Antibody Fv designs against a RusA family endodeoxyribonuclease

The target is a RusA family crossover junction endodeoxyribonuclease from Brevibacterium.

Target sequence: MSGCGRMSEWLIDLFIPGTPRAQGSMKHVGRGRMIHEPKLVEWRNWMIESLQAWVRAHFGGWEPLDEPVEVAASFWLPRPANPRLEHAATGLDVDKLQRAAGDALEKSGVLKNDARIVRWINPEKDWTHDFTGDGSIPGVRLKVRTRS

Starting Fv, numbered sequentially along each chain: VH: QVQLQQSDAELVKPGASVKISCKASGYISKQDYMHWAKQKPEQGLEWIGYINLIKGKTKYNEKFKGKATLTADKSSSTAYMQLNSLTSEDSAVYFCKRSGLTHWGQGTTLTVSS VL: DIQMTQSPASLSVSVGETVTITCRASENIKIMLAWYQQKQGKSPQLLVYAAKILVDGVPSRFSGSGSGTQYSLKINSLQSEDFGSYYCQHLSTVPPTFGGGTRLEIK

A model of the two together, with the target as the first chain:
């Protein structure tokens, strides 16, 4: 707890634009509720490429992290024209969005294995909004730091 | 949050050597690399190389091998670039840049003048 | 080495105009491209990475695009604070070379 209030430095901190897709159990419910497997693959590959580009741009010789890490993730989903709930409390499960992000962290070479994630810090999803910054377009804010 | 402080401007004679420093503040991890770039007046930027601040691993642009030597002092979080056998072509502003989204150092102006 | 050809070398434009700066790589760099802004007498600052991802705090009037060998930085509705020099850099292989730069002058 006290360590979180001091000068912690994220080794990875980027916003990846795109429409987040859930990984895991696929649900065949209603029109528009089912995400086709190719769209998940496309989203995940884009996260992998973005993370690889970040690592190359910022660290030059990244070795996959093979120690305990903490990951923060904020997922921004396209806002429907008539949302049923004020927040994104319908549709994709946040834990399945995290699953796709964890897989991307491993497959990009940021992490040696996604089992190194010992803590998810405030994972959330919400609708995009009309303000500036994160969430003005669909995507994910993804942050990674070592625990020790 | 992380700041980079480079050493002061240098005025040196041809044939001399100079050592430019870049001190990083804040946390340094095993993934941190210090990059160096050269910018001549009214010219573009050239990448010189990098050094890992903890492990000391280096990589150089072939153009600068033999001209530049990169070292680091882990205890002081300081990277160094030594430039040898200076000529007027080495007159430039030299920048350090820490890996990540941090800003570049303020630059060190090197003037090689007879 | 991968060569980055940046154009134009300089531009004089008015506030409110739209500007496009281009970089062409001599081989495929697979979106491994960054854009920097450098104001007179200052250090470069990263604006864009992975060809199109804006660094935090960069105004939305900036946008990056491209793939393969062709990349662009676009500035919509130019503001007075946007003048300075702009550089692209590929991050595909060593050495990660820079484009020749674009000096943007505002009248």
């Amino acid at each position: 707890m006290s360590g979180c209030g001091r000068m912690s430095e994220w080794l990875i901190d980027l916003f990846i634009p795109g429409t987040p897709r859930a990984q895991g159990s696929m649900k065949h419910v209603g029109r528009g509720r089912m995400i086709h497997e190719p769209k998940l693959v496309e989203w995940r590959n884009w996260m992998i490429e973005s993370l690889q580009a970040w690592v190359r741009a910022h660290f030059g010789g990244w070795e996959p992290l093979d120690e305990p890490v903490e990951v923060a993730a904020s997922f921004w989903l396209p806002r429907p024209a008539n949302p049923r709930l004020e927040h994104a409390a319908t549709g994709l499960d946040v834990d399945k969005l995290q699953r796709a992000a964890g897989d991307a962290l491993e497959k990009s070479g940021v992490l040696k294995n996604d089992a190194r994630i010992v803590r998810w810090i405030n994972p959330e999803k919400d609708w995009t909004h009309d303000f500036t910054g994160d969430g003005s377009i669909p995507g994910v804010r993804l942050k990674v730091r070592t625990r020790s | 949050q992380v700041q980079l402080q480079q050493s002061d401007a240098e005025l040196v004679k041809p044939g001399a050597s100079v050592k430019i420093s870049c001190k990083a503040s804040g946390y340094i991890s095993k993934q941190d690399y210090m990059h160096w770039a050269k910018q001549k007046p009214e010219q573009g930027l050239e990448w010189i190389g990098y050094i890992n601040l903890i492990k000391g691993k280096t990589k150089y642009n072939e153009k600068f091998k033999g001209k530049a030597t990169l070292t680091a002092d882990k205890s002081s979080s300081t990277a160094y670039m030594q430039l040898n056998s200076l000529t007027s072509e080495d007159s430039a502003v030299y920048f350090c840049k820490r890996s990540g989204l941090t800003h570049w150092g303020q630059g060190t102006t090197l003037t090689v003048s007879s | 080495d991968i060569q980055m050809t940046q154009s134009p070398a300089s531009l004089s434009v008015s506030v409110g105009e739209t500007v496009t700066i281009t970089c062409r790589a001599s081989e495929n760099i697979k979106i491994m491209l960054a854009w920097y802004q450098q104001k007179q007498g200052k250090s470069p600052q990263l604006l864009v990475y992975a060809a199109k991802i804006l660094v935090d705090g960069v105004p939305s009037r900036f946008s990056g695009s491209g793939s393969g060998t062709q990349y662009s930085l676009k500035i919509n509705s130019l503001q007075s604070e946007d003048f300075g020099s702009y550089y692209c850099q590929h991050l595909s292989t060593v050495p990660p070379t820079f484009g020749g730069g674009t000096r943007l002058e505002i009248k």

All structures and binding outcomes below are computer predictions, not measurements.

Design 1. The swap VH S99G removed a CDR-H3 serine that lay against His58 and Phe59 of a target helix and hydrogen-bonded to the His58 backbone. Predicted binding was essentially unchanged, and the starting design was retained. Gly99 only grazed His58, suggesting that the serine's contacts contributed little overall.

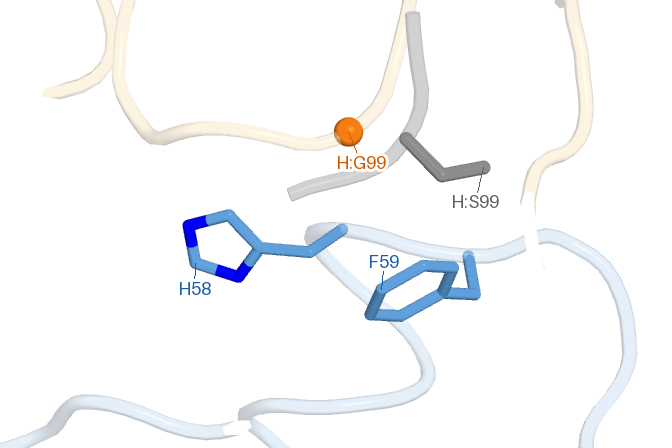
VH S99G beside target His58 and Phe59, with the old side chain gray, the new orange and target residues blue. Here and below, any dashes link polar atoms that lie close in one sampled model; the description keeps to bonds found in a majority of the models.

Design 2. VH S99G + VH L101S + VL L91I repeated that swap and replaced two CDR3 leucines: VH Leu101 had rested on target Trp54, and VL Leu91 on target Ala57. A predicted gain followed, and all three were carried forward. VH Gly99 and Ser101 made only faint contact, but VL Ile91 spanned target Ala53, Arg56 and Ala57, its backbone hydrogen-bonding to Arg56. Isoleucine may fit this alanine-rich helix face better, though its share of the gain was not isolated.

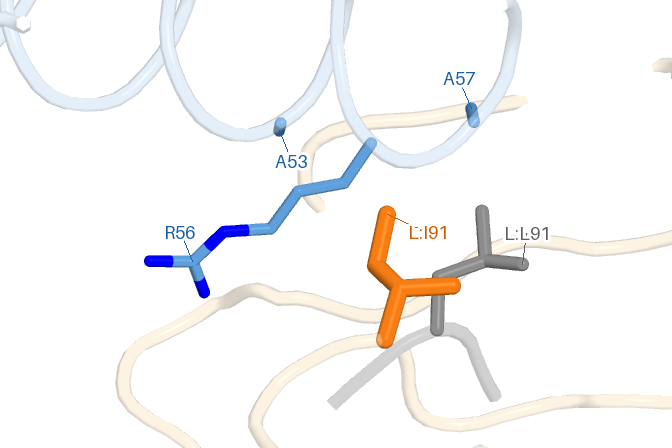
VL L91I with target Ala53, Arg56 and Ala57.

Design 3. In VL I31L + VL Y49K, the old CDR-L1 isoleucine had brushed target Trp46 and Glu49, while the framework tyrosine had covered target Leu14, Ala53, Trp54 and His58. The pair brought a large predicted loss and was dropped. No reliable binding arrangement emerged. Putting a charged lysine on a largely nonpolar patch was a plausible cause, but the leucine may also have contributed.

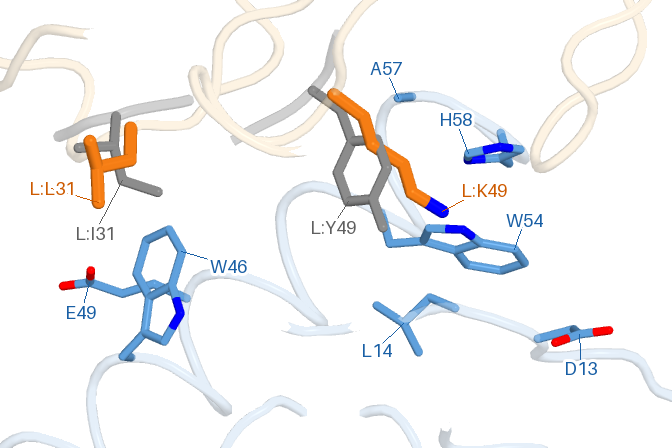
VL Y49K + VL I31L laid onto the earlier design's pose, near target Leu14, Trp46, Glu49, Trp54 and His58.

Design 4. VH N52L replaced a CDR-H2 asparagine that had no consistent contact with the target. This gave a predicted gain and became the best design so far. Leu52 lay against Glu63 in a target loop. VH Gln31 traded target Leu65 for closer contact with Glu63, VH Tyr33 reached target Trp62, and VH Lys30 formed a salt bridge with target Glu67. Leucine probably helped settle the loop by covering the glutamate's nonpolar carbons.

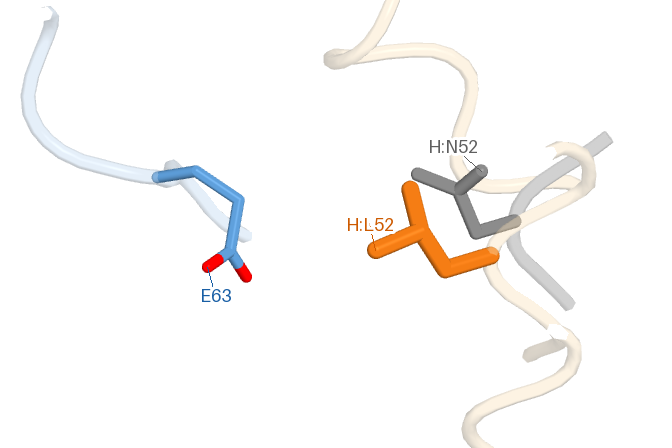
VH N52L next to target Glu63.

Design 5. VH Y33H + VH Y50F + VH L52I altered three residues facing that loop. Tyr33 in CDR-H1 had contacted target Gly61 and Trp62, hydrogen-bonding to the Trp62 backbone and to Glu63; Tyr50 had skimmed target Gly60, and Leu52 had met Glu63. The result was a predicted loss, so design 4 stood. His33 instead touched target Phe59 through Gly61, Phe50 still skimmed Gly60, and Ile52 had no stable contact. Losing both links to Glu63 likely mattered, although the swaps could not be separated.

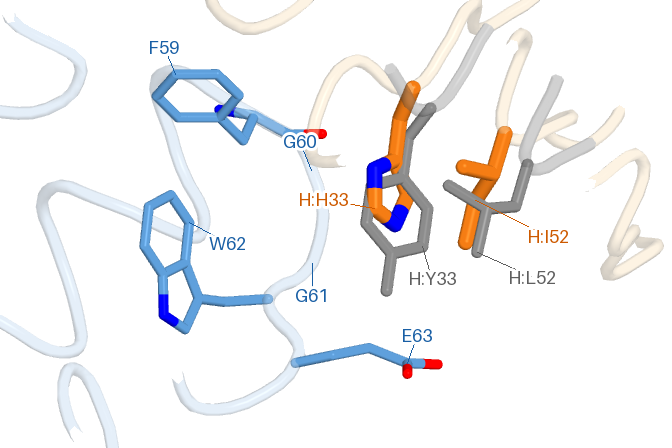
VH Y33H + VH L52I along target residues Phe59 to Glu63.

Design 6. VL S92D placed an acid in CDR-L3, where serine had lightly touched target Arg56. The prediction hardly moved, and serine stayed. Aspartate touched Arg56 just as lightly: opposite charges were near each other, but no salt bridge formed.

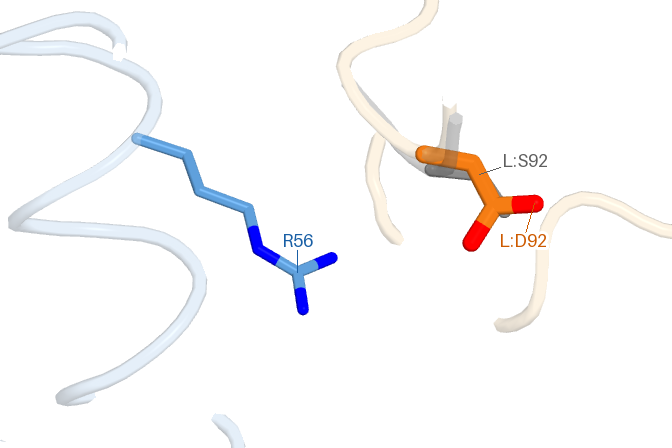
VL S92D near target Arg56.

Design 7. VL I31V shortened the isoleucine that had brushed target Trp46 and Glu49. It produced a predicted gain and was kept. Val31 rested more firmly on Glu49, perhaps because one less carbon let CDR-L1 sit closer to the helix.

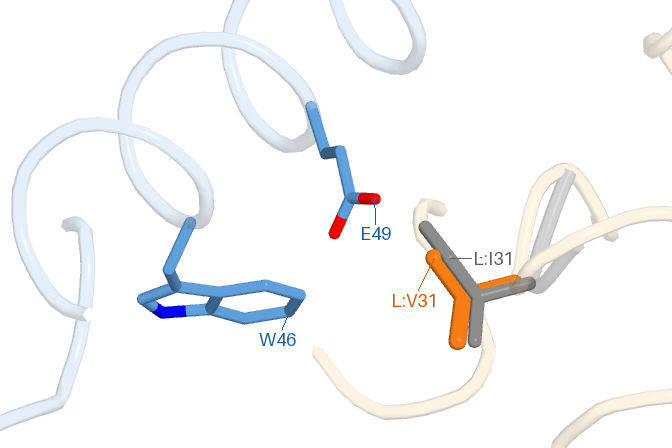
VL I31V with target Trp46 and Glu49.

Design 8. VH Y33L removed the tyrosine that lay on target Gly61 and Trp62 and hydrogen-bonded to Glu63. The predicted loss was large, leaving design 7 as the best design so far. Leu33 contacted only target Phe59, Gly60 and Gly61, and VL Leu46 lost its hold on target Ala57 and His58. Being shorter and lacking a hydroxyl, leucine apparently could not serve the far end of the loop.

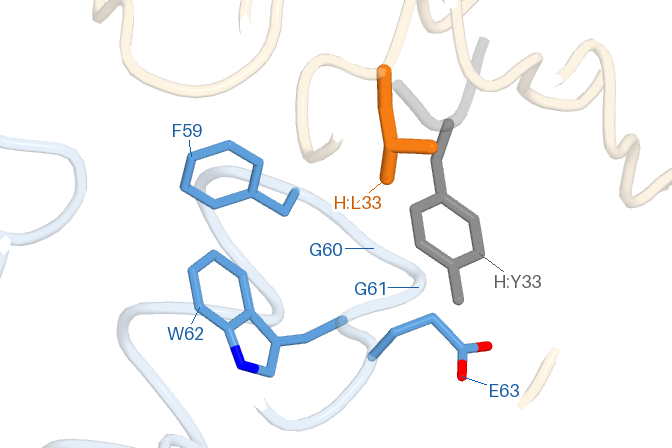
VH Y33L against target residues Phe59 to Glu63.

Design 9. VL I53M changed a CDR-L2 isoleucine that touched target Pro17 on a strand and Trp46 on the helix. A large predicted loss ruled it out. Met53 touched the same two residues, so the contacts did not explain the result. Possibly the flexible methionine filled this space less well than a compact, branched side chain.

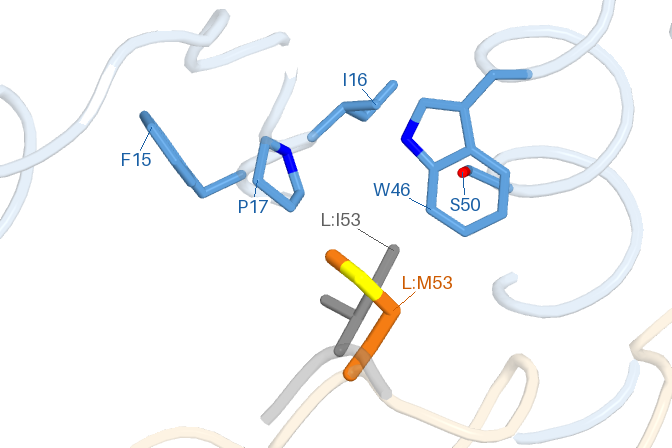
VL I53M among target Phe15, Ile16, Pro17, Trp46 and Ser50.

Design 10. VH R98G + VH S101N changed two CDR-H3 residues, each only in glancing contact with target His58. Together they yielded a predicted gain, and both were carried forward. Gly98 stayed marginal, while Asn101 made a backbone-to-backbone hydrogen bond with His58, which lost its bond to VH Lys97. VH Tyr33 gained a backbone bond to target Phe59, and VH His35 shifted its hydrogen bond from Phe59 to Gly60. The pair may have let CDR-H3 reshape around the end of the helix.

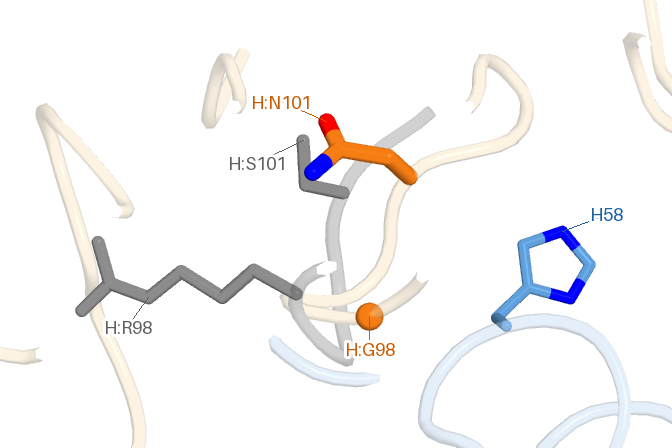
VH R98G + VH S101N beside target His58.

Design 11. VH Y33S cut back a tyrosine that now ran along target Phe59 to Glu63, with hydrogen bonds at both ends. It was discarded after a large predicted loss. Ser33 made just a hydrogen bond to the target Gly60 backbone. VH Gln31 and Leu52 no longer lay against target Glu63, and VH Asn101 lost its bond to target His58. As in design 8, the tyrosine seemed to support contacts beyond its own.

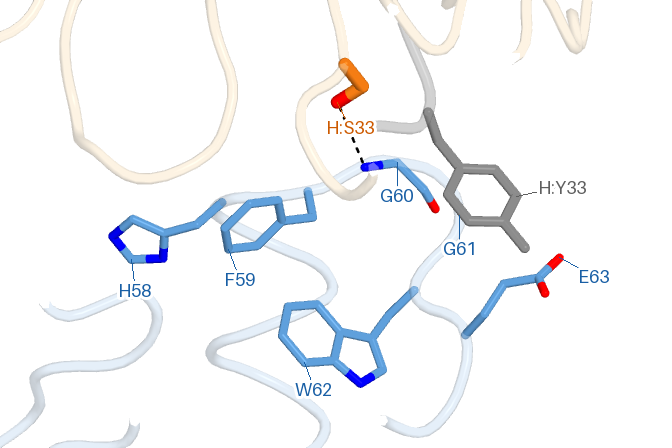
VH Y33S with target residues His58 to Glu63.

Design 12. VH G98K put a long, basic side chain where glycine had grazed target His58. This caused a large predicted loss, and glycine remained. Lys98 found no lasting partner. The hydrogen bonds from VH Lys97 to target Ala57 and from VH Asn101 to target His58 disappeared, as did the contact of VL Leu46 with Ala57. Earlier designs had accommodated arginine here, but the reshaped CDR-H3 probably relied on glycine's small size or backbone freedom.

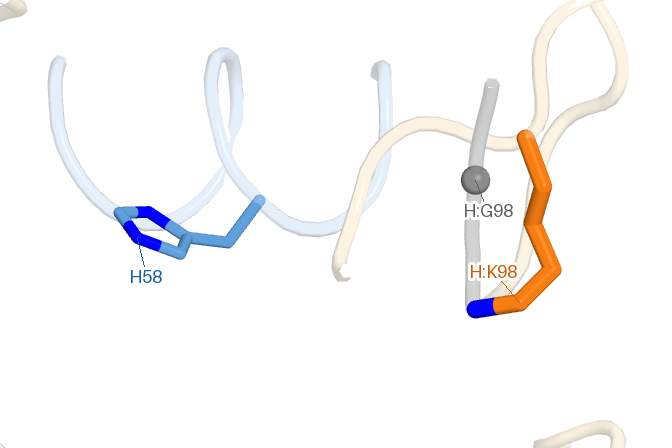
VH G98K near target His58.

Design 13. VH S29M + VH G99Y + VL I53Y enlarged three residues. VH Ser29 had lightly touched target Leu11 and Phe59, VH Gly99 had skimmed target His58 and Phe59, and VL Ile53 had nestled against target Pro17, Trp46 and Ser50. The outcome was a large predicted loss, and none was kept. The complex could not be modelled with confidence. Crowding was a reasonable guess, but no single swap could be blamed.

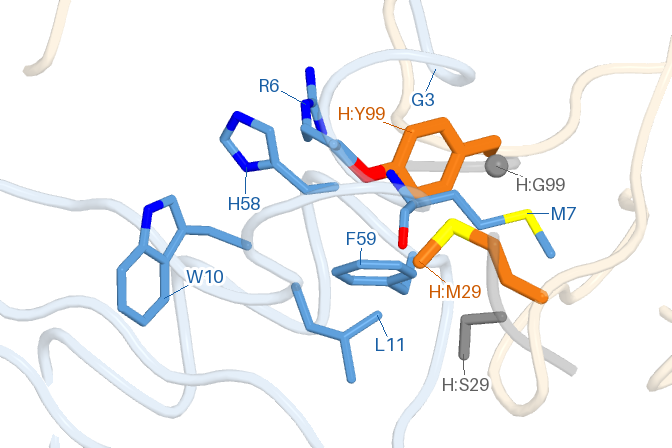
VH G99Y + VH S29M with nearby target residues, including Trp10, Leu11, His58 and Phe59.

Design 14. VH Y33N + VH G99S + VL I53M replaced the tyrosine along target Phe59 to Glu63, the glycine beside target His58 and Phe59, and the isoleucine on target Pro17, Trp46 and Ser50. This combination also met a large predicted loss and was set aside. No dependable pose was found. Since VL I53M and other replacements of VH Tyr33 had each been costly alone, they were likelier causes than VH Ser99, which the starting design had carried.

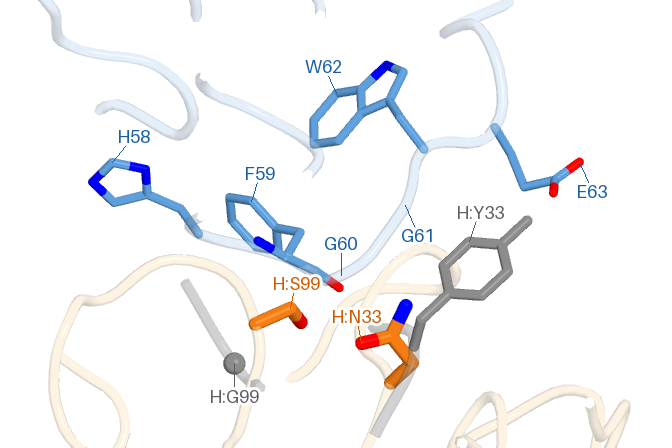
VH Y33N + VH G99S laid onto the earlier design's pose, beside target residues His58 to Glu63.

Design 15. VH N101L restored the original leucine in place of the asparagine whose backbone bonded to target His58. Predicted binding stayed level, so asparagine was retained. Leu101 made the same backbone bond, which evidently did not require asparagine's side chain. That hinted that VH R98G was the more important swap in design 10.

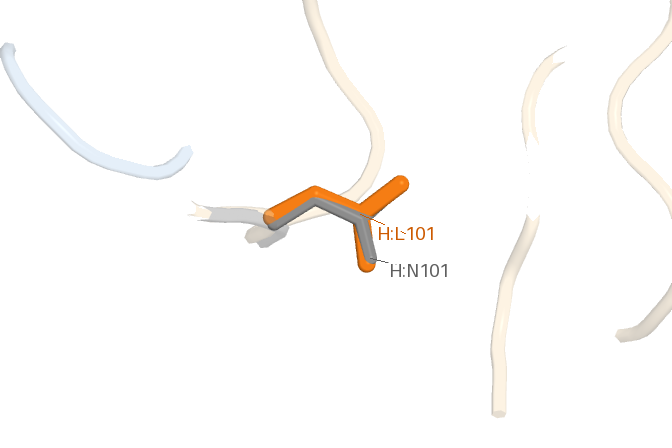
VH N101L, with no target residue close enough to be drawn.

The best overall was design 10, which had a confidently modelled interface and a large predicted gain over the start. It differed from the start by VH N52L + R98G + S99G + L101N and VL I31V + L91I.

Final sequence: VH: QVQLQQSDAELVKPGASVKISCKASGYISKQDYMHWAKQKPEQGLEWIGYILLIKGKTKYNEKFKGKATLTADKSSSTAYMQLNSLTSEDSAVYFCKGGGNTHWGQGTTLTVSS VL: DIQMTQSPASLSVSVGETVTITCRASENIKVMLAWYQQKQGKSPQLLVYAAKILVDGVPSRFSGSGSGTQYSLKINSLQSEDFGSYYCQHISTVPPTFGGGTRLEIK

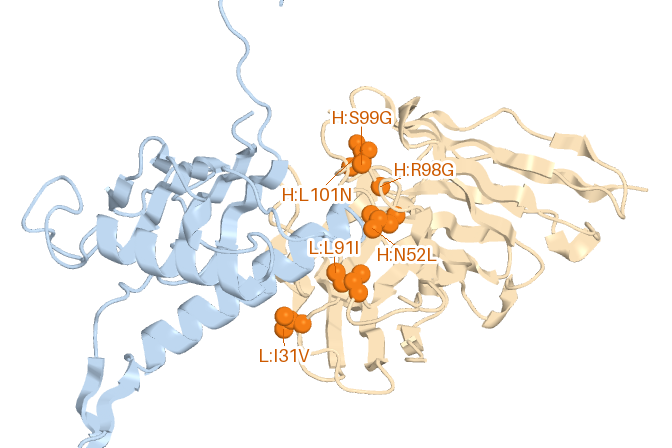
The final complex, with the target pale blue, the binder pale orange and side chains that differ from the start as orange spheres.

The predictions favored a binder that held both the target helix from Trp46 to Phe59 and the following loop through Glu63. On the loop, they favored tyrosine at VH 33, with its ring over the glycines and a hydrogen bond to Glu63, and leucine at VH 52. At the helix end, CDR-H3 bound the target's Ala57 and His58 through their backbone. Glycine was preferred at VH 98, whereas VH 99 tolerated glycine or serine and VH 101 asparagine or leucine.

Along the helix, the predictions favored compact, branched nonpolar side chains: valine at VL 31 against target Glu49, isoleucine at VL 53 against target Pro17 and Trp46, and, less certainly, isoleucine at VL 91 over target Ala53 to Ala57. VL Tyr49 on target Trp54 and His58 also seemed worth keeping, though it was never changed alone. An acid at VL 92 offered no predicted benefit. The clearest things to avoid were smaller residues at VH 33, lysine at VH 98 and methionine at VL 53.